The surface this antibody Fv covers on its target, a haemin-degrading HemS/ChuX domain-containing protein from Enterobacteriaceae, is a helical stretch with neighbouring strands and loops. Acidic and basic side chains lie there beside small hydrophobic patches.

Target: MTDVHQFFGLLRKYQLSRQQAFRLVSDDLACRVDRHALPSLLETVRGEGNEIMIFVGNRGCVQIFTGALEKLAPMRGWLNIFNTTFTLHLREESVDEVWVTRKPTSDGHVTSVELFAKDGTQIAQLYGQRSGAPSRRNGASSRPPDP

Starting design: VH: EVQLVESGGGLIQPGGSLRLSCAASGLIHPFAGMSWVRQAPGKGLEWVSVIYGKKYIYYADSVKGRFTISRDNSKNTLYLQMNSLRAEDTAVYYCARSRNGRMSWGQGTLVTVSS VL: DIQMTQSPSSLSASVGDRVTITCQASQDISNRLNWYQQKPGKAPKLLIYDASSLHTGVPSRFSGSGSGTDFTFTISSLQPEDIATYYCQQHYSTPWTFGQGTRLEIK

The two are predicted to dock like this:
Amino acid sequence: MTDVHQFFGLLRKYQLSRQQAFRLVSDDLACRVDRHALPSLLETVRGEGNEIMIFVGNRGCVQIFTGALEKLAPMRGWLNIFNTTFTLHLREESVDEVWVTRKPTSDGHVTSVELFAKDGTQIAQLYGQRSGAPSRRNGASSRPPDP
Amino acid sequence: EVQLVESGGGLIQPGGSLRLSCAASGLIHPFAGMSWVRQAPGKGLEWVSVIYGKKYIYYADSVKGRFTISRDNSKNTLYLQMNSLRAEDTAVYYCARSRNGRMSWGQGTLVTVSS
Amino acid sequence: DIQMTQSPSSLSASVGDRVTITCQASQDISNRLNWYQQKPGKAPKLLIYDASSLHTGVPSRFSGSGSGTDFTFTISSLQPEDIATYYCQQHYSTPWTFGQGTRLEIK
Repeated sequence: MTDVHQFFGLLRKYQLSRQQAFRLVSDDLACRVDRHALPSLLETVRGEGNEIMIFVGNRGCVQIFTGALEKLAPMRGWLNIFNTTFTLHLREESVDEVWVTRKPTSDGHVTSVELFAKDGTQIAQLYGQRSGAPSRRNGASSRPPDP
Repeated sequence: EVQLVESGGGLIQPGGSLRLSCAASGLIHPFAGMSWVRQAPGKGLEWVSVIYGKKYIYYADSVKGRFTISRDNSKNTLYLQMNSLRAEDTAVYYCARSRNGRMSWGQGTLVTVSS
Repeated sequence: DIQMTQSPSSLSASVGDRVTITCQASQDISNRLNWYQQKPGKAPKLLIYDASSLHTGVPSRFSGSGSGTDFTFTISSLQPEDIATYYCQQHYSTPWTFGQGTRLEIK
């Protein structure tokens, strides 16, 4: 079973961007979705109520949120997450590619949603529970993924 | 591969209503968009509407307020409710599914709006 | 709304010719441009997606290029079965829009 740490190791070994790697693997590991599907995708995540991690950052820092999505509100080209202690305002037109990935781990897969701008800048990553495992009661998203 | 079959077209008078159906055979990816695209006789293609999930819906301005797109996932079926029909709505209506930017089209159903 | 301007409106060429059709977007659409072939009485068929990617089962004589606002569709060696109307279509922003079409005929 391939570990997510092994995946990132391969990216560094072959000097690939994340998007380049996603295009090379099979669709069951990384599948691009229409960027217009992003609100429906996030509403599915909110409706399931599962704990997720959201990573937003740049070259100098990363903010990490852990929790379930409470309120999702599209407003005039913005897709907004309104939680009690967390707010994210995502400008939909800035998102060029949306990828849904299933990264192997020692006990299953971790599902992620990865958002990229036109210039390849990563806007955000959302990590869910490990899929393929019988249960997520053990907090499969308790560790941040490797950058 | 998914197959799409449209039905419900026909002749209707201006001001009338008609509901088109699109039956899908095979699995529709849960994040694929489902669309209606129309083509007036001898004219080009015009996008009408797309739905993602059950409630994320977009319409062309020419049909906004008159047409309603919906889907029933248990029946794997897409609908287009067309009200207040006009002569310029005369077209072949295609159902289409998009995934990863790739559209797959049904065979189309003809709607004729004429007195 | 993003307007798609397709050129030429119609075109005649001989079997074996290189055929080029262009499509211009009124604003930057990245690579979100598809090319469709439509024969009379039939639904459109996808040939090229995301500007340059060949759809499965499409002959290699078809190709596409471009990014941003200017896009080109090429048939490297025209065959008799390529008689059709060709459409470009942007899927970057709703409303999704099509070019007006290029009717291709054999001389």

All structures and binding outcomes here are in silico predictions, with nothing measured. Numbering is sequential along each chain. Binder residues are marked VH or VL, and unmarked residues belong to the target. Each candidate is built on and compared with the template, the best design so far.

Candidate 1 combines VH p.Gly101Tyr with VL p.Arg32Met and p.Tyr92Gly. In the template, VH Gly101 in CDR-H3 hydrogen-bonds through its backbone to Asp34, VL Arg32 in CDR-L1 forms a salt bridge with Asp96, and VL Tyr92 in CDR-L3 holds Arg35 and His36 by backbone hydrogen bonds. Predicted binding is greatly reduced. No reliable pose emerges, and with several anchors altered together, the cause cannot be assigned.

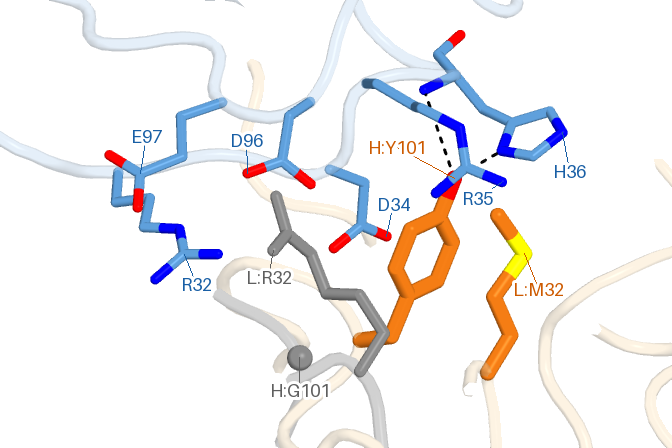
VH p.Gly101Tyr and VL p.Arg32Met near Asp34, Arg35 and Asp96, with old side chains gray, new ones orange and target residues blue. Here and below, any dashes link polar atoms that lie close in one sampled model; the text counts only contacts that most of the models share.

Candidate 2 carries VH p.Arg99Trp with VL p.Asp50Gln and p.Tyr92Glu. VH Arg99 only grazes Cys31 and Asp34, VL Asp50 in CDR-L2 pairs with the target's Arg32, and the VL Tyr92 ring lies against Arg35. The modelled interaction gets weaker. The tryptophan meets Cys31 and Val33, the glutamate forms a salt bridge with Arg35, and the glutamine hydrogen-bonds to Arg32. These contacts may not repay the lost charge pair and aromatic packing.

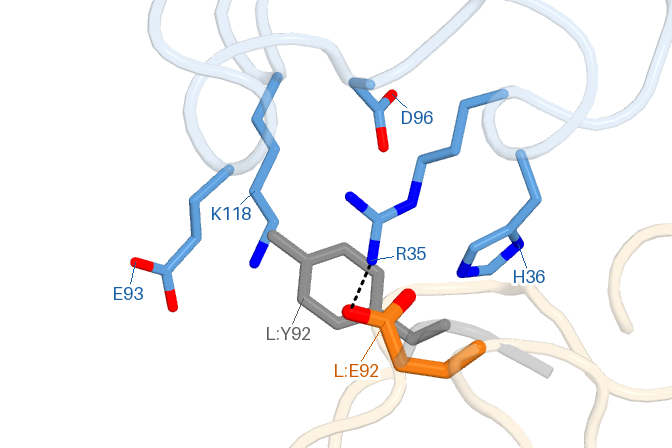
VL p.Tyr92Glu beside Arg35, His36 and Glu93.

Candidate 3 brings together VH p.Tyr56Phe, VH p.Asn100Leu and VL p.Pro95Arg. VH Tyr56 in CDR-H2 rests on Pro39, Ser40 and Glu43, VH Asn100 hydrogen-bonds to Arg32, and VL Pro95 has no lasting target contact. This set is expected to enhance affinity and becomes the template. The phenylalanine also reaches Pro74, the leucine lies along Arg32, Val33 and Asp34, and VL Arg95 stays clear of the target. Added nonpolar contact is a plausible reason, though no mutation is tested alone.

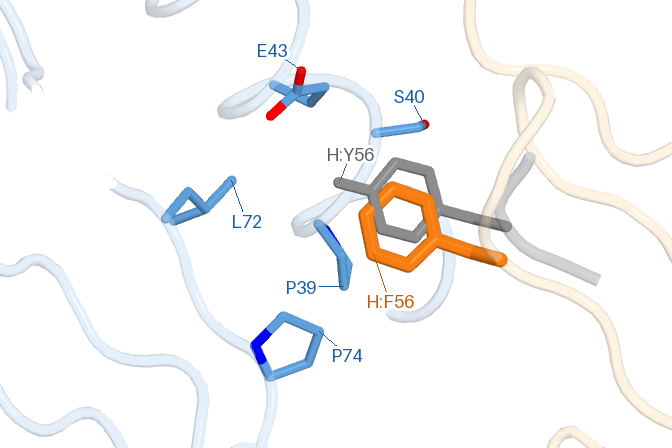
VH p.Tyr56Phe with Pro39, Ser40, Glu43 and Pro74.

Candidate 4 makes one mutation, VH p.Phe56Ile, at the ring spanning Pro39, Ser40, Glu43 and Pro74. It ranks lower. Isoleucine touches only Ser40, the pose shifts, and VL Asp28 loses its salt bridge with Lys118. Hydrophobicity alone seems insufficient here, since a branched side chain does not reproduce the ring's broad contact.

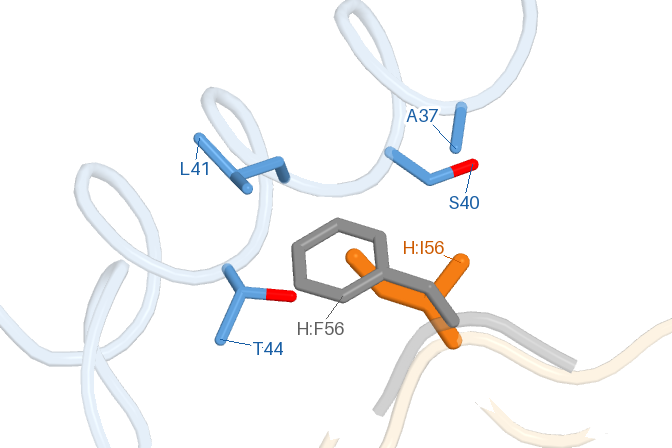
VH p.Phe56Ile near Ala37, Ser40 and Leu41, with the old binder laid onto the new pose.

Candidate 5 joins VH p.Phe31Trp and p.Gly53Leu to VL p.Asp50Gln. VH Phe31 in CDR-H1 sits against Leu41, VH Gly53 just brushes Ser40, and VL Asp50 pairs with Arg32. The result is a large predicted loss. The complex has no dependable arrangement, so crowding at the helix and removal of the salt bridge both remain possible causes.

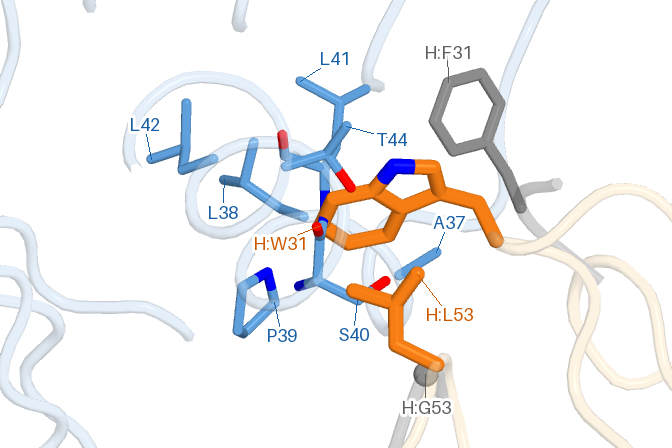
VH p.Phe31Trp and p.Gly53Leu near Ala37, Ser40 and Leu41, with the variant laid onto the earlier design's pose.

Candidate 6 tests VH p.Phe31His, p.Phe56Asn and p.Arg99Tyr. VH Phe31 contacts Leu41, VH Phe56 covers the patch around Pro39, and VH Arg99 has no stable partner. Predicted binding is essentially unchanged, and the template stays. The histidine keeps Leu41 and hydrogen-bonds to Ser40, the asparagine touches Pro39 and bonds to the His36 backbone, and the tyrosine skims Arg32. The new hydrogen bonds may offset the reduced packing and the salt bridges lost at Glu43 and Lys118.

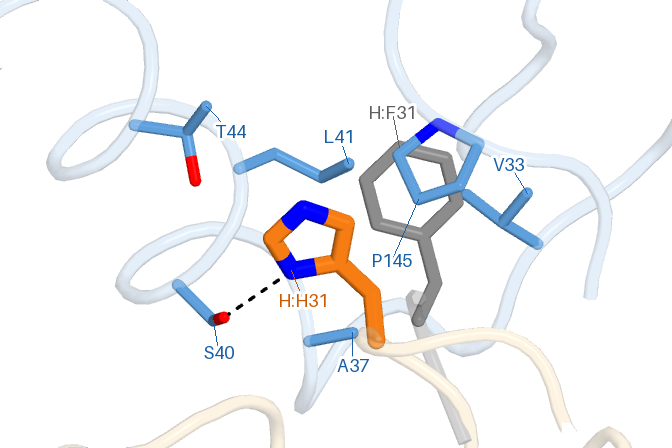
VH p.Phe31His with Val33, Ser40 and Leu41.

Candidate 7 consists of VH p.Tyr52Leu with VL p.Arg32Trp and p.Thr94Asn. VH Tyr52 lies on His36 and Ala37, and VL Thr94 also touches His36. VL Arg32 binds Asp96, despite sitting near the like-charged Arg32 and Arg35 of the target. The candidate ranks far lower. No trustworthy pose is found. As in candidate 1, the arginine facing Asp96 is gone, which suggests a role for it without isolating one.

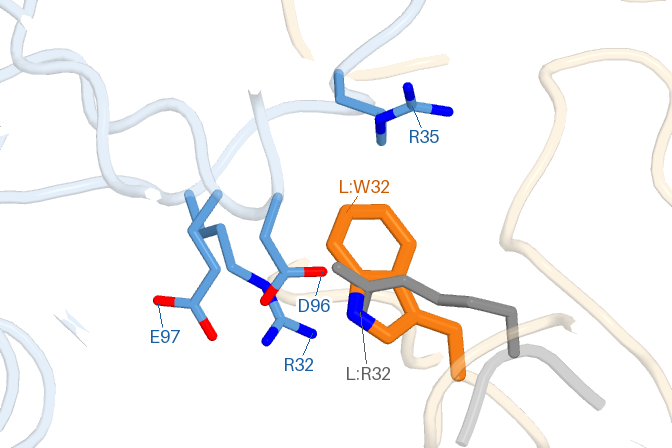
VL p.Arg32Trp among the target's Arg32, Arg35, Asp96 and Glu97.

Candidate 8 changes only VH p.Leu100Ser, where the leucine leans on Arg32, Val33 and Asp34. Predicted binding is improved, and serine is carried forward. It keeps contact with Arg32, hydrogen-bonds to it, and also bonds to the Val33 backbone. A small polar residue probably suits this strand end because it can approach closely and satisfy groups that leucine merely covers.

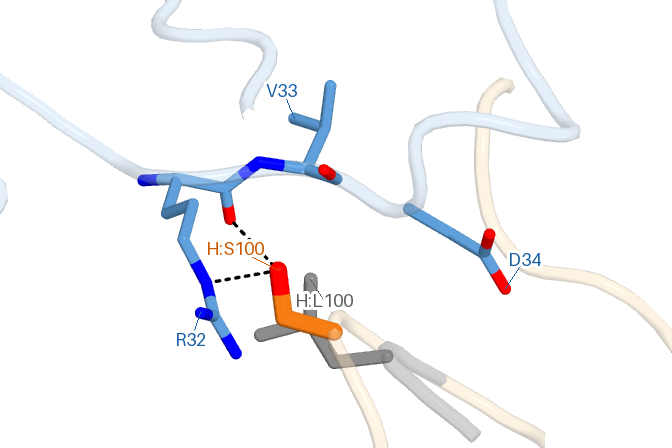
VH p.Leu100Ser beside Arg32, Val33 and Asp34.

Candidate 9 introduces VH p.Ser100Arg with VL p.Ser30Ala and p.Thr94Asp. VH Ser100 bonds to Arg32 and Val33, VL Ser30 is in faint contact with Asp96 and Lys118, and VL Thr94 rests on His36. The modelled interaction gets much weaker. Its geometry is uncertain, but a long positive side chain beside the target's Arg32 could be unfavorable, as could an aspartate in the neighbourhood of Glu92.

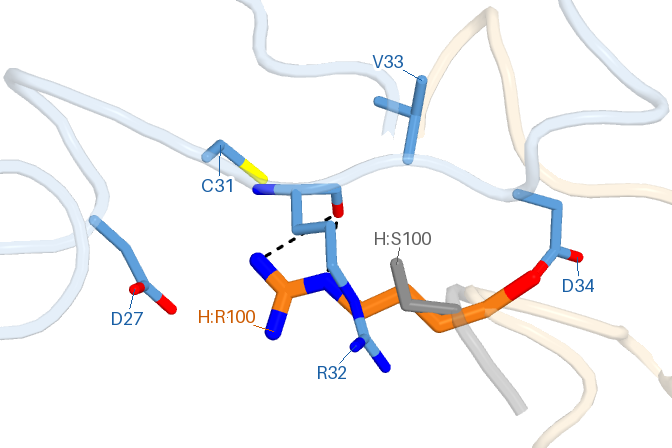
VH p.Ser100Arg near Asp27, Arg32, Val33 and Asp34.

Candidate 10 isolates VL p.Tyr92Gln. The tyrosine backbone bonds to Arg35 and His36, while its side chain lies against Arg35 and hydrogen-bonds to Glu93. The mutation is expected to reduce affinity. Glutamine preserves the backbone bonds and adds a hydrogen bond to Arg35, but loses the packing and the link to Glu93. VH Ser100 also loses its backbone bond to Arg32. The aromatic side chain therefore appears to contribute something a flexible amide cannot.

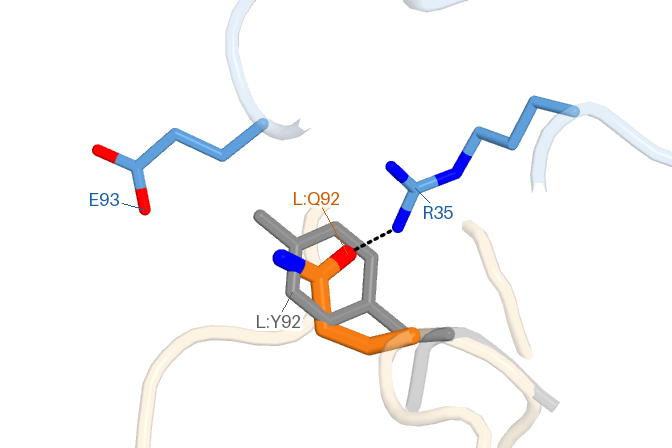
VL p.Tyr92Gln with Arg35 and Glu93.

Candidate 11 groups VH p.Ser100Thr with VL p.Tyr92Asn and p.Ser93Phe. VH Ser100 engages Arg32 and Val33, VL Tyr92 engages Arg35, His36 and Glu93, and VL Ser93 hardly reaches His36. Predicted binding is sharply reduced. Without a credible pose, contacts cannot explain the drop, although losing the tyrosine fits candidate 10. Threonine cannot be judged separately.

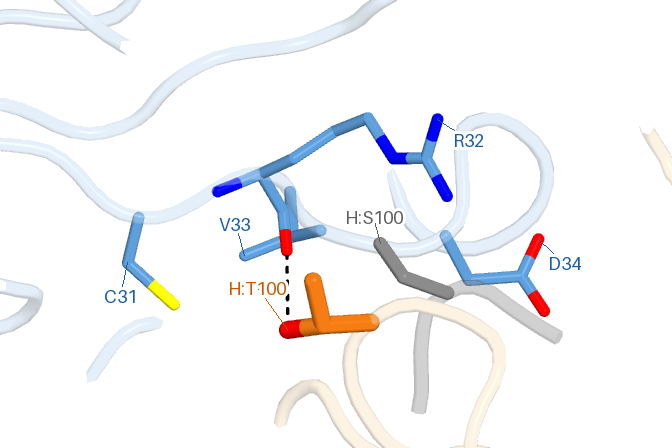
VH p.Ser100Thr beside Cys31, Arg32, Val33 and Asp34.

Candidate 12 has VH p.Leu27Asp, VH p.Ser100Tyr and VL p.Tyr92Lys. VH Leu27 makes no regular target contact, VH Ser100 bonds to Arg32 and Val33, and VL Tyr92 lies on Arg35. A large predicted loss follows. The aspartate finds no partner, the new tyrosine touches Arg32 and Val33 without hydrogen bonds, and the lysine retains only the backbone bonds. VH Arg102 also comes close to the target's Arg32. Lost side-chain interactions and charge repulsion may both contribute.

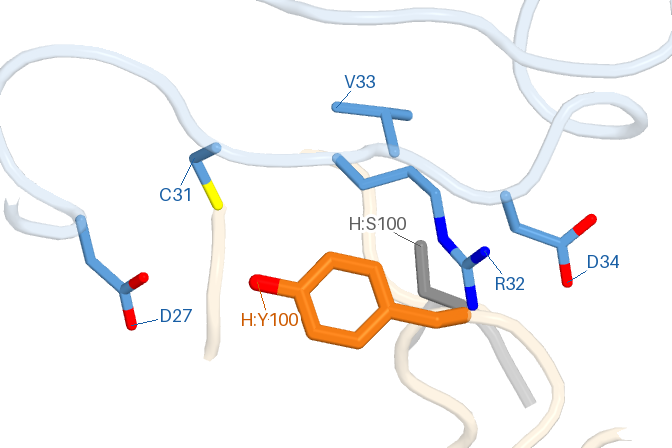
VH p.Ser100Tyr near Cys31, Arg32, Val33 and Asp34.

Candidate 13 combines VH p.Pro30Arg, VH p.Arg99Lys and VL p.Thr94Arg. VH Pro30 has no persistent contact, VH Arg99 lightly touches Asp27 and Cys31, and VL Thr94 meets His36. The modelled interaction gets stronger, and all three mutations enter the template. Each forms a salt bridge: VH Arg30 with Glu48, VH Lys99 with Asp27, and VL Arg94 with Glu92 while still touching His36. Matching these acidic residues probably helps, though the individual shares are unknown.

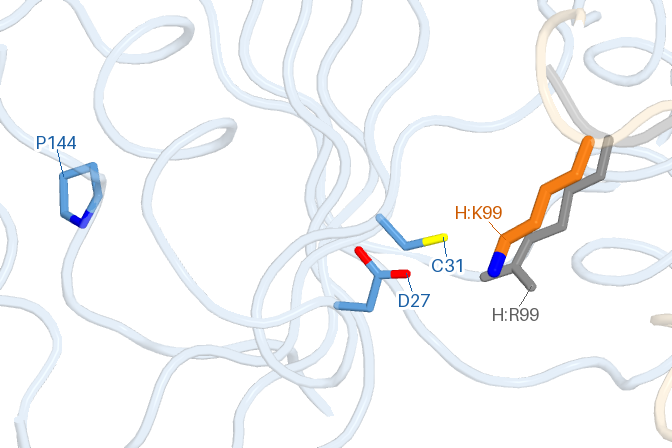
VH p.Arg99Lys with Asp27 and Cys31.

Candidate 14 restores starting residues through VH p.Arg30Pro, p.Phe56Tyr and p.Ser100Asn. VH Arg30 pairs with Glu48, VH Phe56 covers the Pro39 patch, and VH Ser100 bonds to Arg32 and Val33. It ranks about level, so the template is kept. The salt bridges to Glu48 and Asp27 disappear, and the tyrosine keeps Pro39, Ser40 and Pro74. The asparagine hydrogen-bonds to Asp27 and the Arg32 backbone, while VH Tyr52 bonds to Asp34. These bonds may compensate, and neither lost salt bridge looks indispensable.

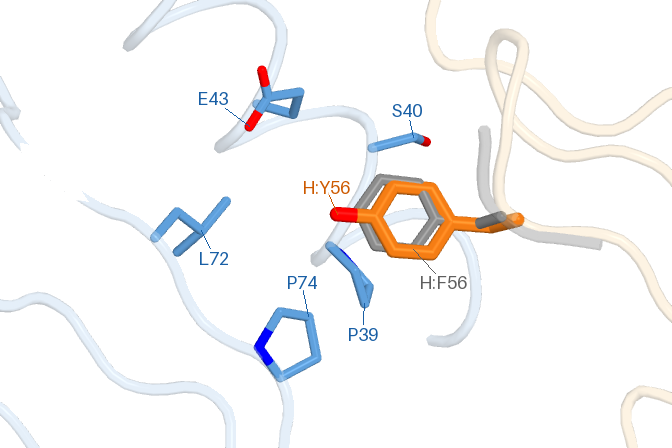
VH p.Phe56Tyr with Pro39, Ser40, Glu43 and Pro74.

The best design overall is candidate 13, whose predicted binding is greatly improved over the start, with a confidently modelled interface. It carries VH p.Pro30Arg, p.Tyr56Phe, p.Arg99Lys and p.Asn100Ser, plus VL p.Thr94Arg and p.Pro95Arg.

Final design: VH: EVQLVESGGGLIQPGGSLRLSCAASGLIHRFAGMSWVRQAPGKGLEWVSVIYGKKFIYYADSVKGRFTISRDNSKNTLYLQMNSLRAEDTAVYYCARSKSGRMSWGQGTLVTVSS VL: DIQMTQSPSSLSASVGDRVTITCQASQDISNRLNWYQQKPGKAPKLLIYDASSLHTGVPSRFSGSGSGTDFTFTISSLQPEDIATYYCQQHYSRRWTFGQGTRLEIK

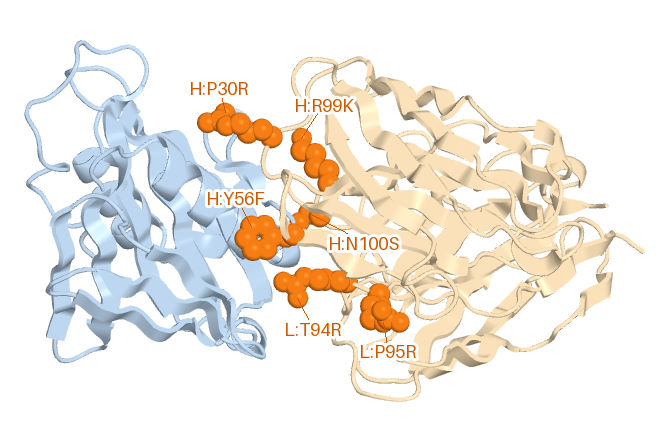
The whole final complex, with the target pale blue, the binder pale orange and side chains that differ from the start shown as orange spheres.

For this target, the predictions favor aromatic side chains along the helical stretch: VH Phe31 at Leu41, VH Tyr52 at His36 and Ala37, VH Phe56 at Pro39 and Pro74, and VL Tyr92 at Arg35. Polar replacements at VH 31 and 56 are tolerated in one combination. Beside Arg32 and Val33, VH 100 is best served by a small hydrogen-bonding residue such as serine.

The predictions also favor complementary charges around these contacts. Basic residues at VH 30, 55 and 99 face Glu48, Glu43 and Asp27, and those at VL 32 and 94 face Asp96 and Glu92. Aspartates at VL 28 and 50 meet Lys118 and Arg32. The clearest things to avoid are isoleucine at VH 56 and glutamine in place of VL Tyr92. Arginine or tyrosine at VH 100, and loss of charge at VL 32 or 50, also accompany predicted losses, though only alongside other mutations.